# Fitting a nanobody to the helices of DsrE

This site on the bacterial sulfur reduction protein DsrE poses a mixed chemical problem. Its helices expose leucine, valine and methionine among charged and polar side chains, so a binder must cover a greasy patch while accommodating the charges around it. Nothing here is measured: structures and outcomes alike are computed.

Target: MKIGIIRNPNEPETVWNAFRFGVTSLLMEHEVKVFLLGKGVESESIQDKKFNVQEQIGLFVEHKGQIFAC

Starting nanobody: QVQLVESGGGSVQAGGSLRLSCAASGYVSSLKTFGWFRQAPGKEREGVAALTPDYDATYYADSVKGRFTVSLDNAKNTVYLQMNSLKPEDTALYYCAASERVLNPRRLDREADYWGQGTQVTVSA

Co-folded model of the target and the binder:
């Protein structure tokens, strides 16, 4: 199954949850594409002690997730 | 270093249930993916069930779906395989395996870092 994720906000918890869902889906052998829109394009630079967005993006890419900035 | 020790194997009649346990010891905080494999005489080892618990990702072989359940008790560092509705073809040596990587649980057979010694399950007609 293919899953598209569209992110407009750049809030740390919201972005963390989106990529974590993406990783979960990739681990279940789905294809996942994430589309970063608006302020969401800043997602890769988020630094937050509680919600480690960088770790989730790293796992997402490791498991062949695709990220598109629009 | 990590050690995995299986227990709970034995003999049971067809239709019965068993629960296997795999106790992990040592540097267990590093473990991210866990699974069960089995090998019957004259056959290749096959994956039975696996999980990546941090992401609630699971894998089950088609032959065991709906009958077997894999789970983790974090407090005890123990992985379980609940086996219900057992059939003679489930007779095998069952192994526990684990990896320090967050894996697609289906791929644990190729990327496991640690293996147990195995516990025998025998299902009679």
């Amino acid at each position: 199954m293919k899953i598209g994720i569209i992110r407009n906000p750049n809030e740390p918890e919201t972005v963390w949850n989106a990529f974590r869902f993406g990783v979960t889906s990739l681990l279940m052998e789905h294809e996942v594409k994430v589309f970063l829109l608006g302020k969401g394009v800043e997602s890769e630079s988020i630094q937050d002690k509680k919600f480690n967005v960088q770790e989730q993006i790293g796992l997402f890419v490791e498991h062949k997730g695709q990220i598109f900035a629009c | 270093q990590v050690q995995l020790v299986e227990s709970g194997g034995g003999s049971v009649q067809a239709g019965g249930s068993l629960r296997l346990s795999c106790a992990a010891s040592g540097y267990v905080s590093s473990l991210k993916t866990f699974g069960w494999f089995r090998q019957a005489p004259g056959k290749e080892r096959e994956g039975v069930a696996a999980l990546t618990p941090d992401y609630d990702a699971t894998y089950y072989a088609d032959s065991v779906k709906g009958r077997f359940t894999v789970s983790l008790d974090n407090a005890k560092n123990t992985v379980y395989l609940q086996m219900n509705s057992l059939k003679p073809e489930d007779t095998a040596l069952y192994y526990c395996a684990a990896s320090e990587r967050v894996l697609n649980p289906r791929r644990l057979d190729r990327e496991a870092d640690y293996w147990g010694q195995g516990t025998q399950v025998t299902v009679s007609a």

Numbering is sequential along each chain, without an antibody scheme. All mutations are in the binder, and each mutant is made from and compared with the reference, the best design so far.

## The binding loops and the helical face

Do D54P and R106N leave binding intact?

Prediction: No, they impair it severely. In the reference, D54 in CDR2 makes a backbone hydrogen bond with target R20, and R106 in CDR3 grazes target E29. The mutant finds no reliable placement. Proline may distort its loop, but either mutation could be responsible.

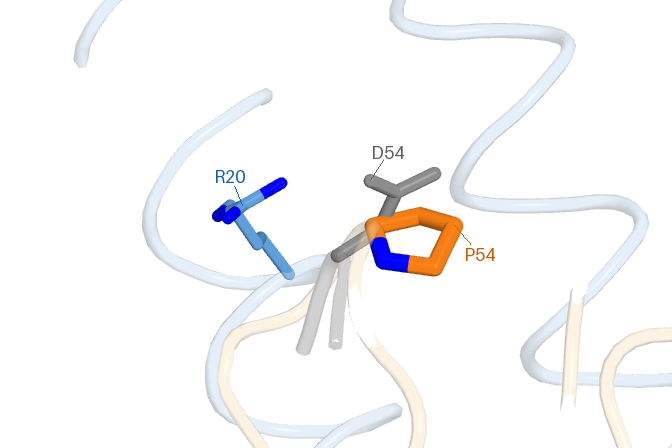
D54P near target R20, with the old side chain gray, the new one orange and target residues blue. These views use one predicted model apiece and draw its polar contacts as dashes; the text follows the consensus of the predictions, so the two can differ.

What is your estimate: do F34V and T52W improve, impair or maintain binding?

Prediction: They likely improve it, and this mutant becomes the reference. Position 34 in CDR1 makes no lasting contact either way. W52 in CDR2 meets target L27 as threonine did, plausibly covering more of it. Binder R107 gains a salt bridge to target E62, while Y55 and A57 leave L27 and N104 loses its hydrogen bond to target E29. Neither mutation can take sole credit.

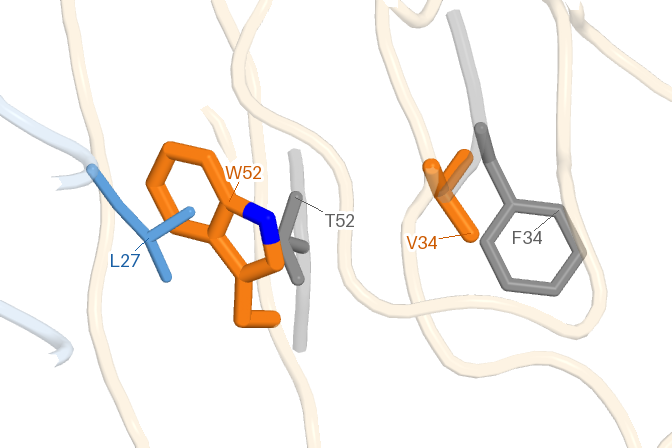
T52W and F34V, with target L27.

Does the V102I, L103I mutant bind more tightly or more loosely than the reference?

Prediction: More loosely. In CDR3, I102 keeps valine's packing against target L27 and L59 and its backbone hydrogen bond to H63. Position 103 still only brushes L27 and H63. These unchanged contacts do not explain the loss.

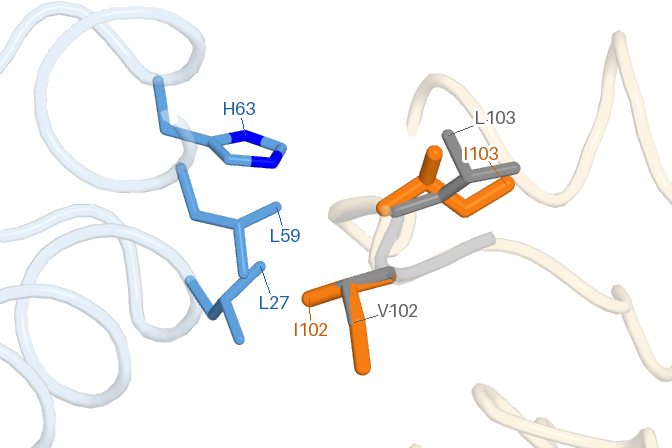
V102I and L103I beside target L27, L59 and H63.

## The polar rim and neighboring contacts

How would K32R and D54E change the interaction?

Prediction: They would strengthen it, and both are carried forward. In CDR1, R32 forms a salt bridge with target E55, where lysine had no stable partner. Arginine's longer reach and broad charged tip may explain this. E54 keeps the backbone bond to target R20, and binder Y55 now packs against target L27 and Q56.

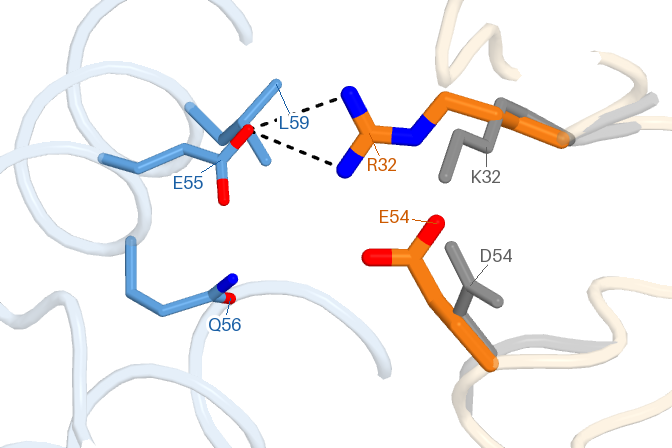
D54E and K32R, with target E55, Q56 and L59.

Does D109A leave binding intact?

Prediction: Yes, essentially untouched. Neither aspartate nor alanine at this CDR3 position holds a contact with the target, so the charge appears dispensable. The reference keeps D109.

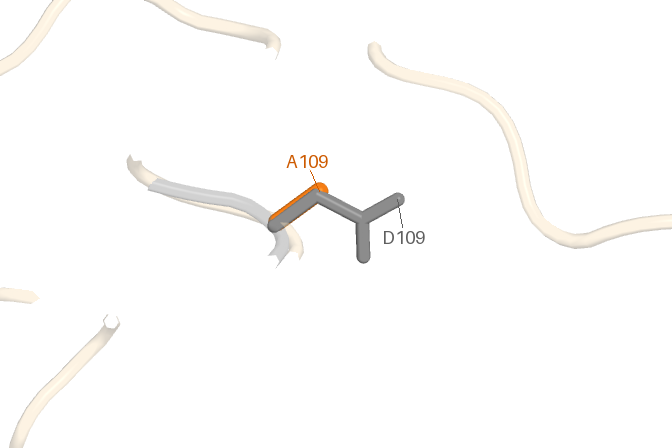
D109A, with no target residue near enough to draw.

Would you expect V102S and R106N to improve, impair or maintain binding?

Prediction: They likely impair it greatly, leaving no dependable bound arrangement. Serine removes a nonpolar side chain from target L27 and L59. Asparagine removes the charge of R106, which in this reference pairs with target E29. Either loss could matter.

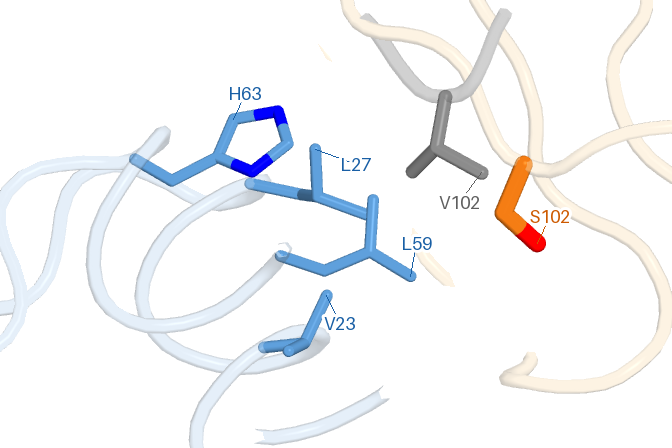
V102S among target V23, L27, L59 and H63.

Is the W52F, E54Y mutant a tighter or looser binder than the reference?

Prediction: Much looser. F52 still rests on target L27, and Y54 retains the backbone bond to R20. Binder A57 and Y59 gain packing on target M28 and E29, respectively. However, R32 loses target E55, Y55 leaves T24 and N104 leaves L27, suggesting that the damage spreads beyond the mutated positions.

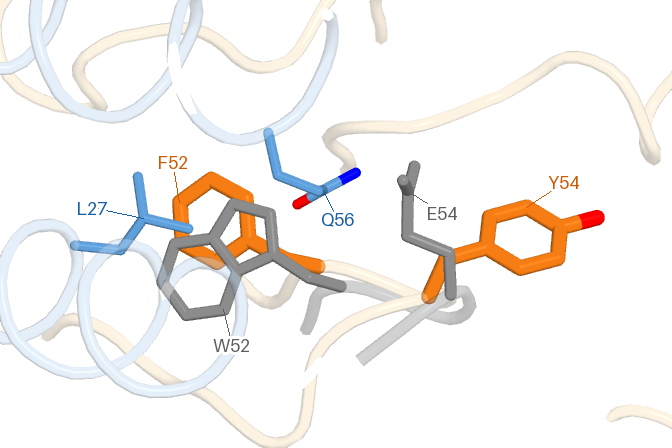
E54Y and W52F, with target L27 and Q56.

What would R32K and N104T do to the interaction?

Prediction: They would weaken it sharply. T104 in CDR3 lies against target L27 as asparagine did. Lysine at 32, although positive, fails to keep the bridge to target E55, and binder Y55 slips off target T24 and L27.

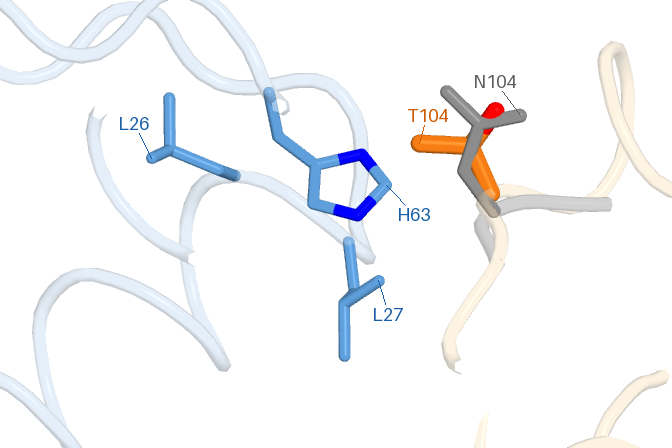
N104T near target L26, L27 and H63.

Does R32S alone leave binding intact?

Prediction: No, it impairs binding badly. Short, neutral serine loses the bridge to target E55, and binder Y55 again leaves target L27. This mutant isolates position 32, and with the lysine results it suggests that arginine both pairs with E55 and helps seat CDR2.

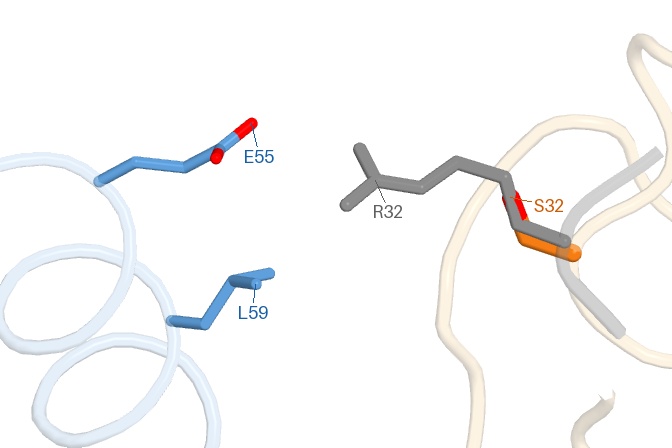
R32S, with target E55 and L59.

## Along CDR3

By your estimate, does P105L improve, impair or maintain binding?

Prediction: It likely improves it, giving a new reference. Proline only skims target L27, and leucine makes no persistent contact, but Y59 in CDR2 gains packing on target M28. The benefit seems indirect, perhaps because removing proline's ring lets the loops settle differently.

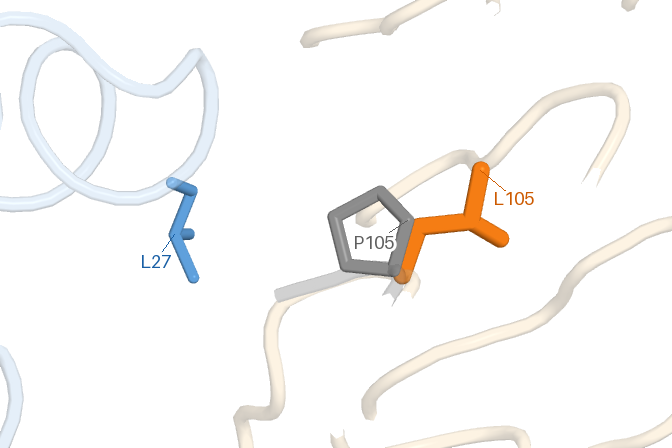
P105L, with target L27.

Does the L103Y, R107E mutant hold the target more tightly or more loosely?

Prediction: Far more loosely. The binder shifts position, and Y103 loses leucine's light touch on target L27 and H63. E107 gives up arginine's bridge to target E62, and binder R101 loses E62 too. Repulsion between glutamates is plausible, though the tyrosine may contribute.

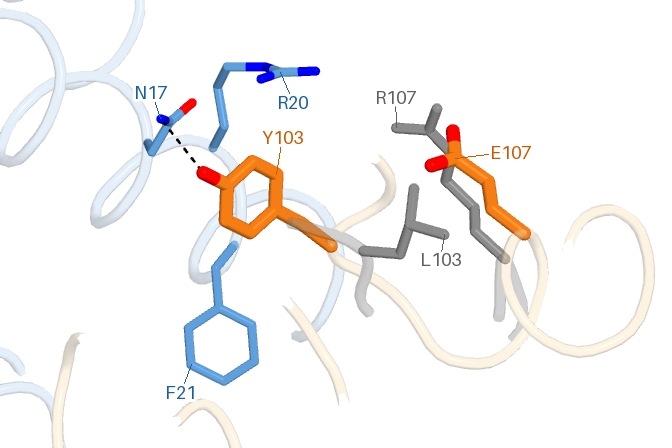
L103Y and R107E, with the old binder overlaid on the new pose and target N17, R20 and F21 drawn.

How would L103F and N104M affect the interaction?

Prediction: They would weaken it. F103 stays as marginal to target L27 and H63 as leucine was. M104 extends asparagine's packing from target L27 to E29 and H63. The wider contact brings no net gain, possibly because methionine covers polar groups without satisfying them.

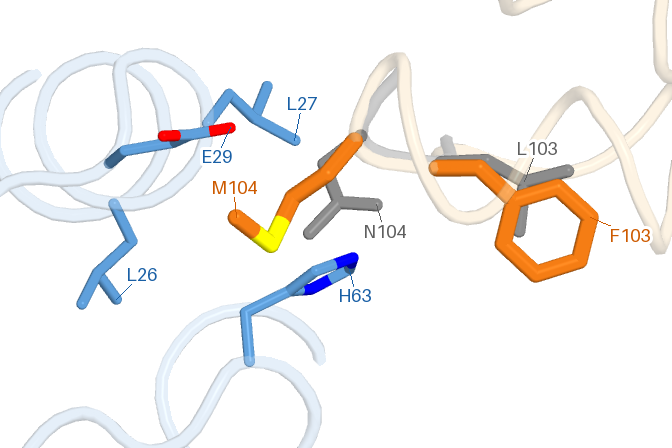
N104M and L103F beside target L26, L27, E29 and H63.

## The hydrophobic patch and its borders

Does Y55H leave binding intact?

Prediction: No, it impairs it. In CDR2, tyrosine spreads over target R20, V23, T24, L27 and Q56. Histidine keeps the hydrogen bond to Q56 but packs only against R20 and V23. Its smaller, more polar ring apparently covers too little of the surface.

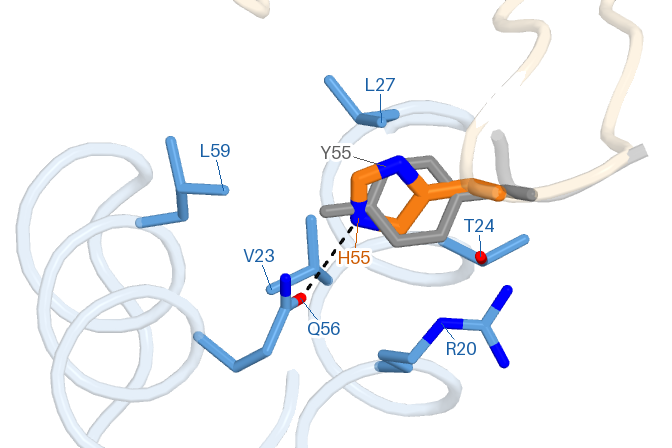
Y55H against target R20, V23, T24, L27, Q56 and L59.

Would you expect L103R and R106E to improve, impair or maintain binding?

Prediction: They likely impair it drastically, and no convincing complex emerges. R103 puts a charge where leucine grazed target L27 and H63, while E106 replaces the partner of target E29 with a like charge. Their effects cannot be separated.

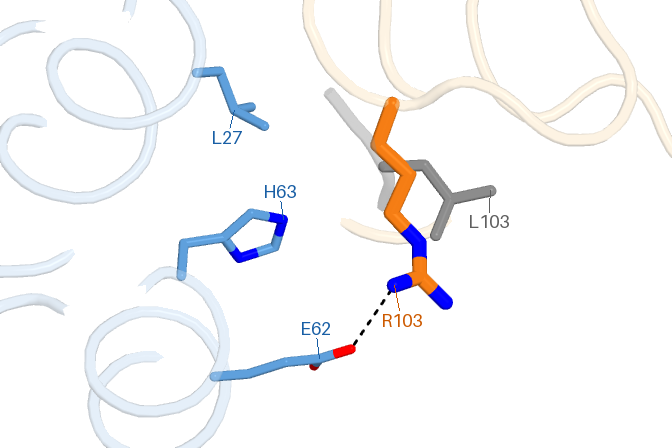
L103R near target L27, E62 and H63.

Does the V102N, R106V mutant bind more tightly or more loosely than the reference?

Prediction: Much more loosely. Polar N102 keeps the backbone bond to target H63 but loses valine's packing on L27 and L59. V106 merely brushes target E29 and cannot form arginine's salt bridge. Binder R32 also parts from target E55.

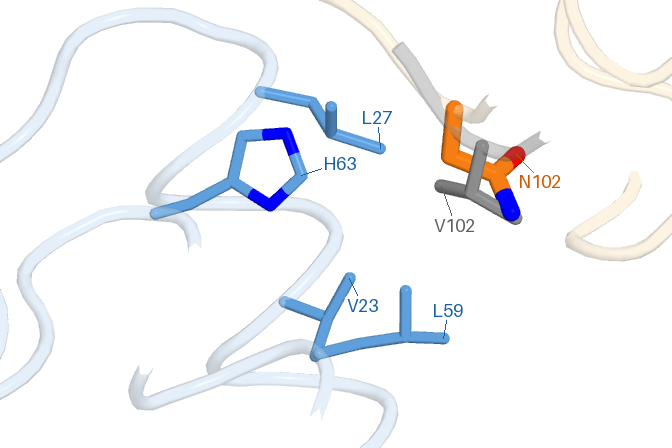
V102N among target V23, L27, L59 and H63.

How would W52D change the interaction?

Prediction: It would weaken it profoundly, with no credible docked position left. Tryptophan lies against target L27, and a small, charged aspartate is presumably a poor match for that hydrocarbon surface.

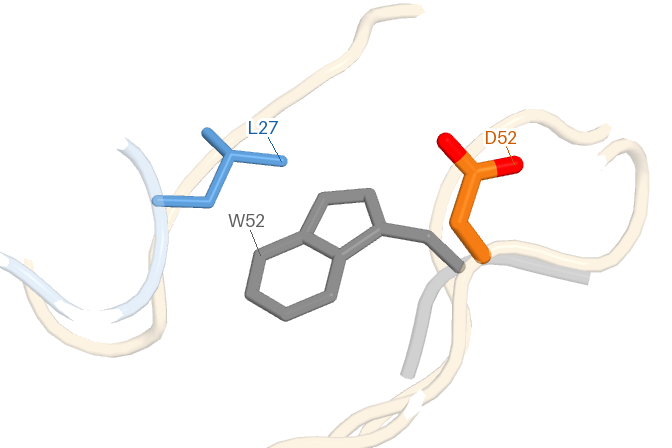
W52D beside target L27.

## What this target wants

The best design is the P105L mutant, which also carries K32R, F34V, T52W and D54E. Its interface is modelled with confidence, and it is predicted to bind far better than the start.

Final nanobody: QVQLVESGGGSVQAGGSLRLSCAASGYVSSLRTVGWFRQAPGKEREGVAALWPEYDATYYADSVKGRFTVSLDNAKNTVYLQMNSLKPEDTALYYCAASERVLNLRRLDREADYWGQGTQVTVSA

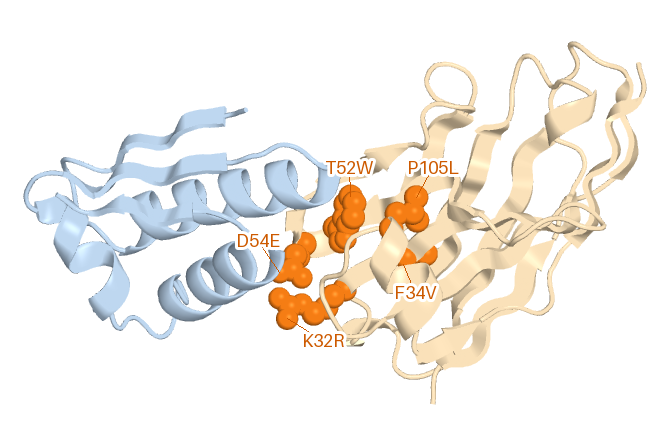
The final complex, with the target pale blue, the binder pale orange and side chains that differ from the start as orange spheres.

The predictions favor nonpolar cover around target L27: large aromatics at binder W52 and Y55, and a compact valine at 102 that also reaches target L59. Binder N104 adds packing on L27, and Y59 rests on target M28 and E29. Hydrogen bonds tie binder 54 to target R20, Y55 to Q56 and 102 to H63. Leucine is preferred to proline at 105, apparently for indirect reasons.

Around that core, they favor arginines facing the target's glutamates: R32 for E55, R106 for E29, and R101 and R107 for E62. Of these, only R32 is tested by a lone mutation.

The predictions argue against lysine or serine at 32, aspartate at 52 and histidine at 55. With less certainty, because the mutations come in pairs, they also discourage proline or tyrosine at 54, polar side chains at 102, extra bulk at 102 to 104, and removing or reversing the positive charge at 106 or 107.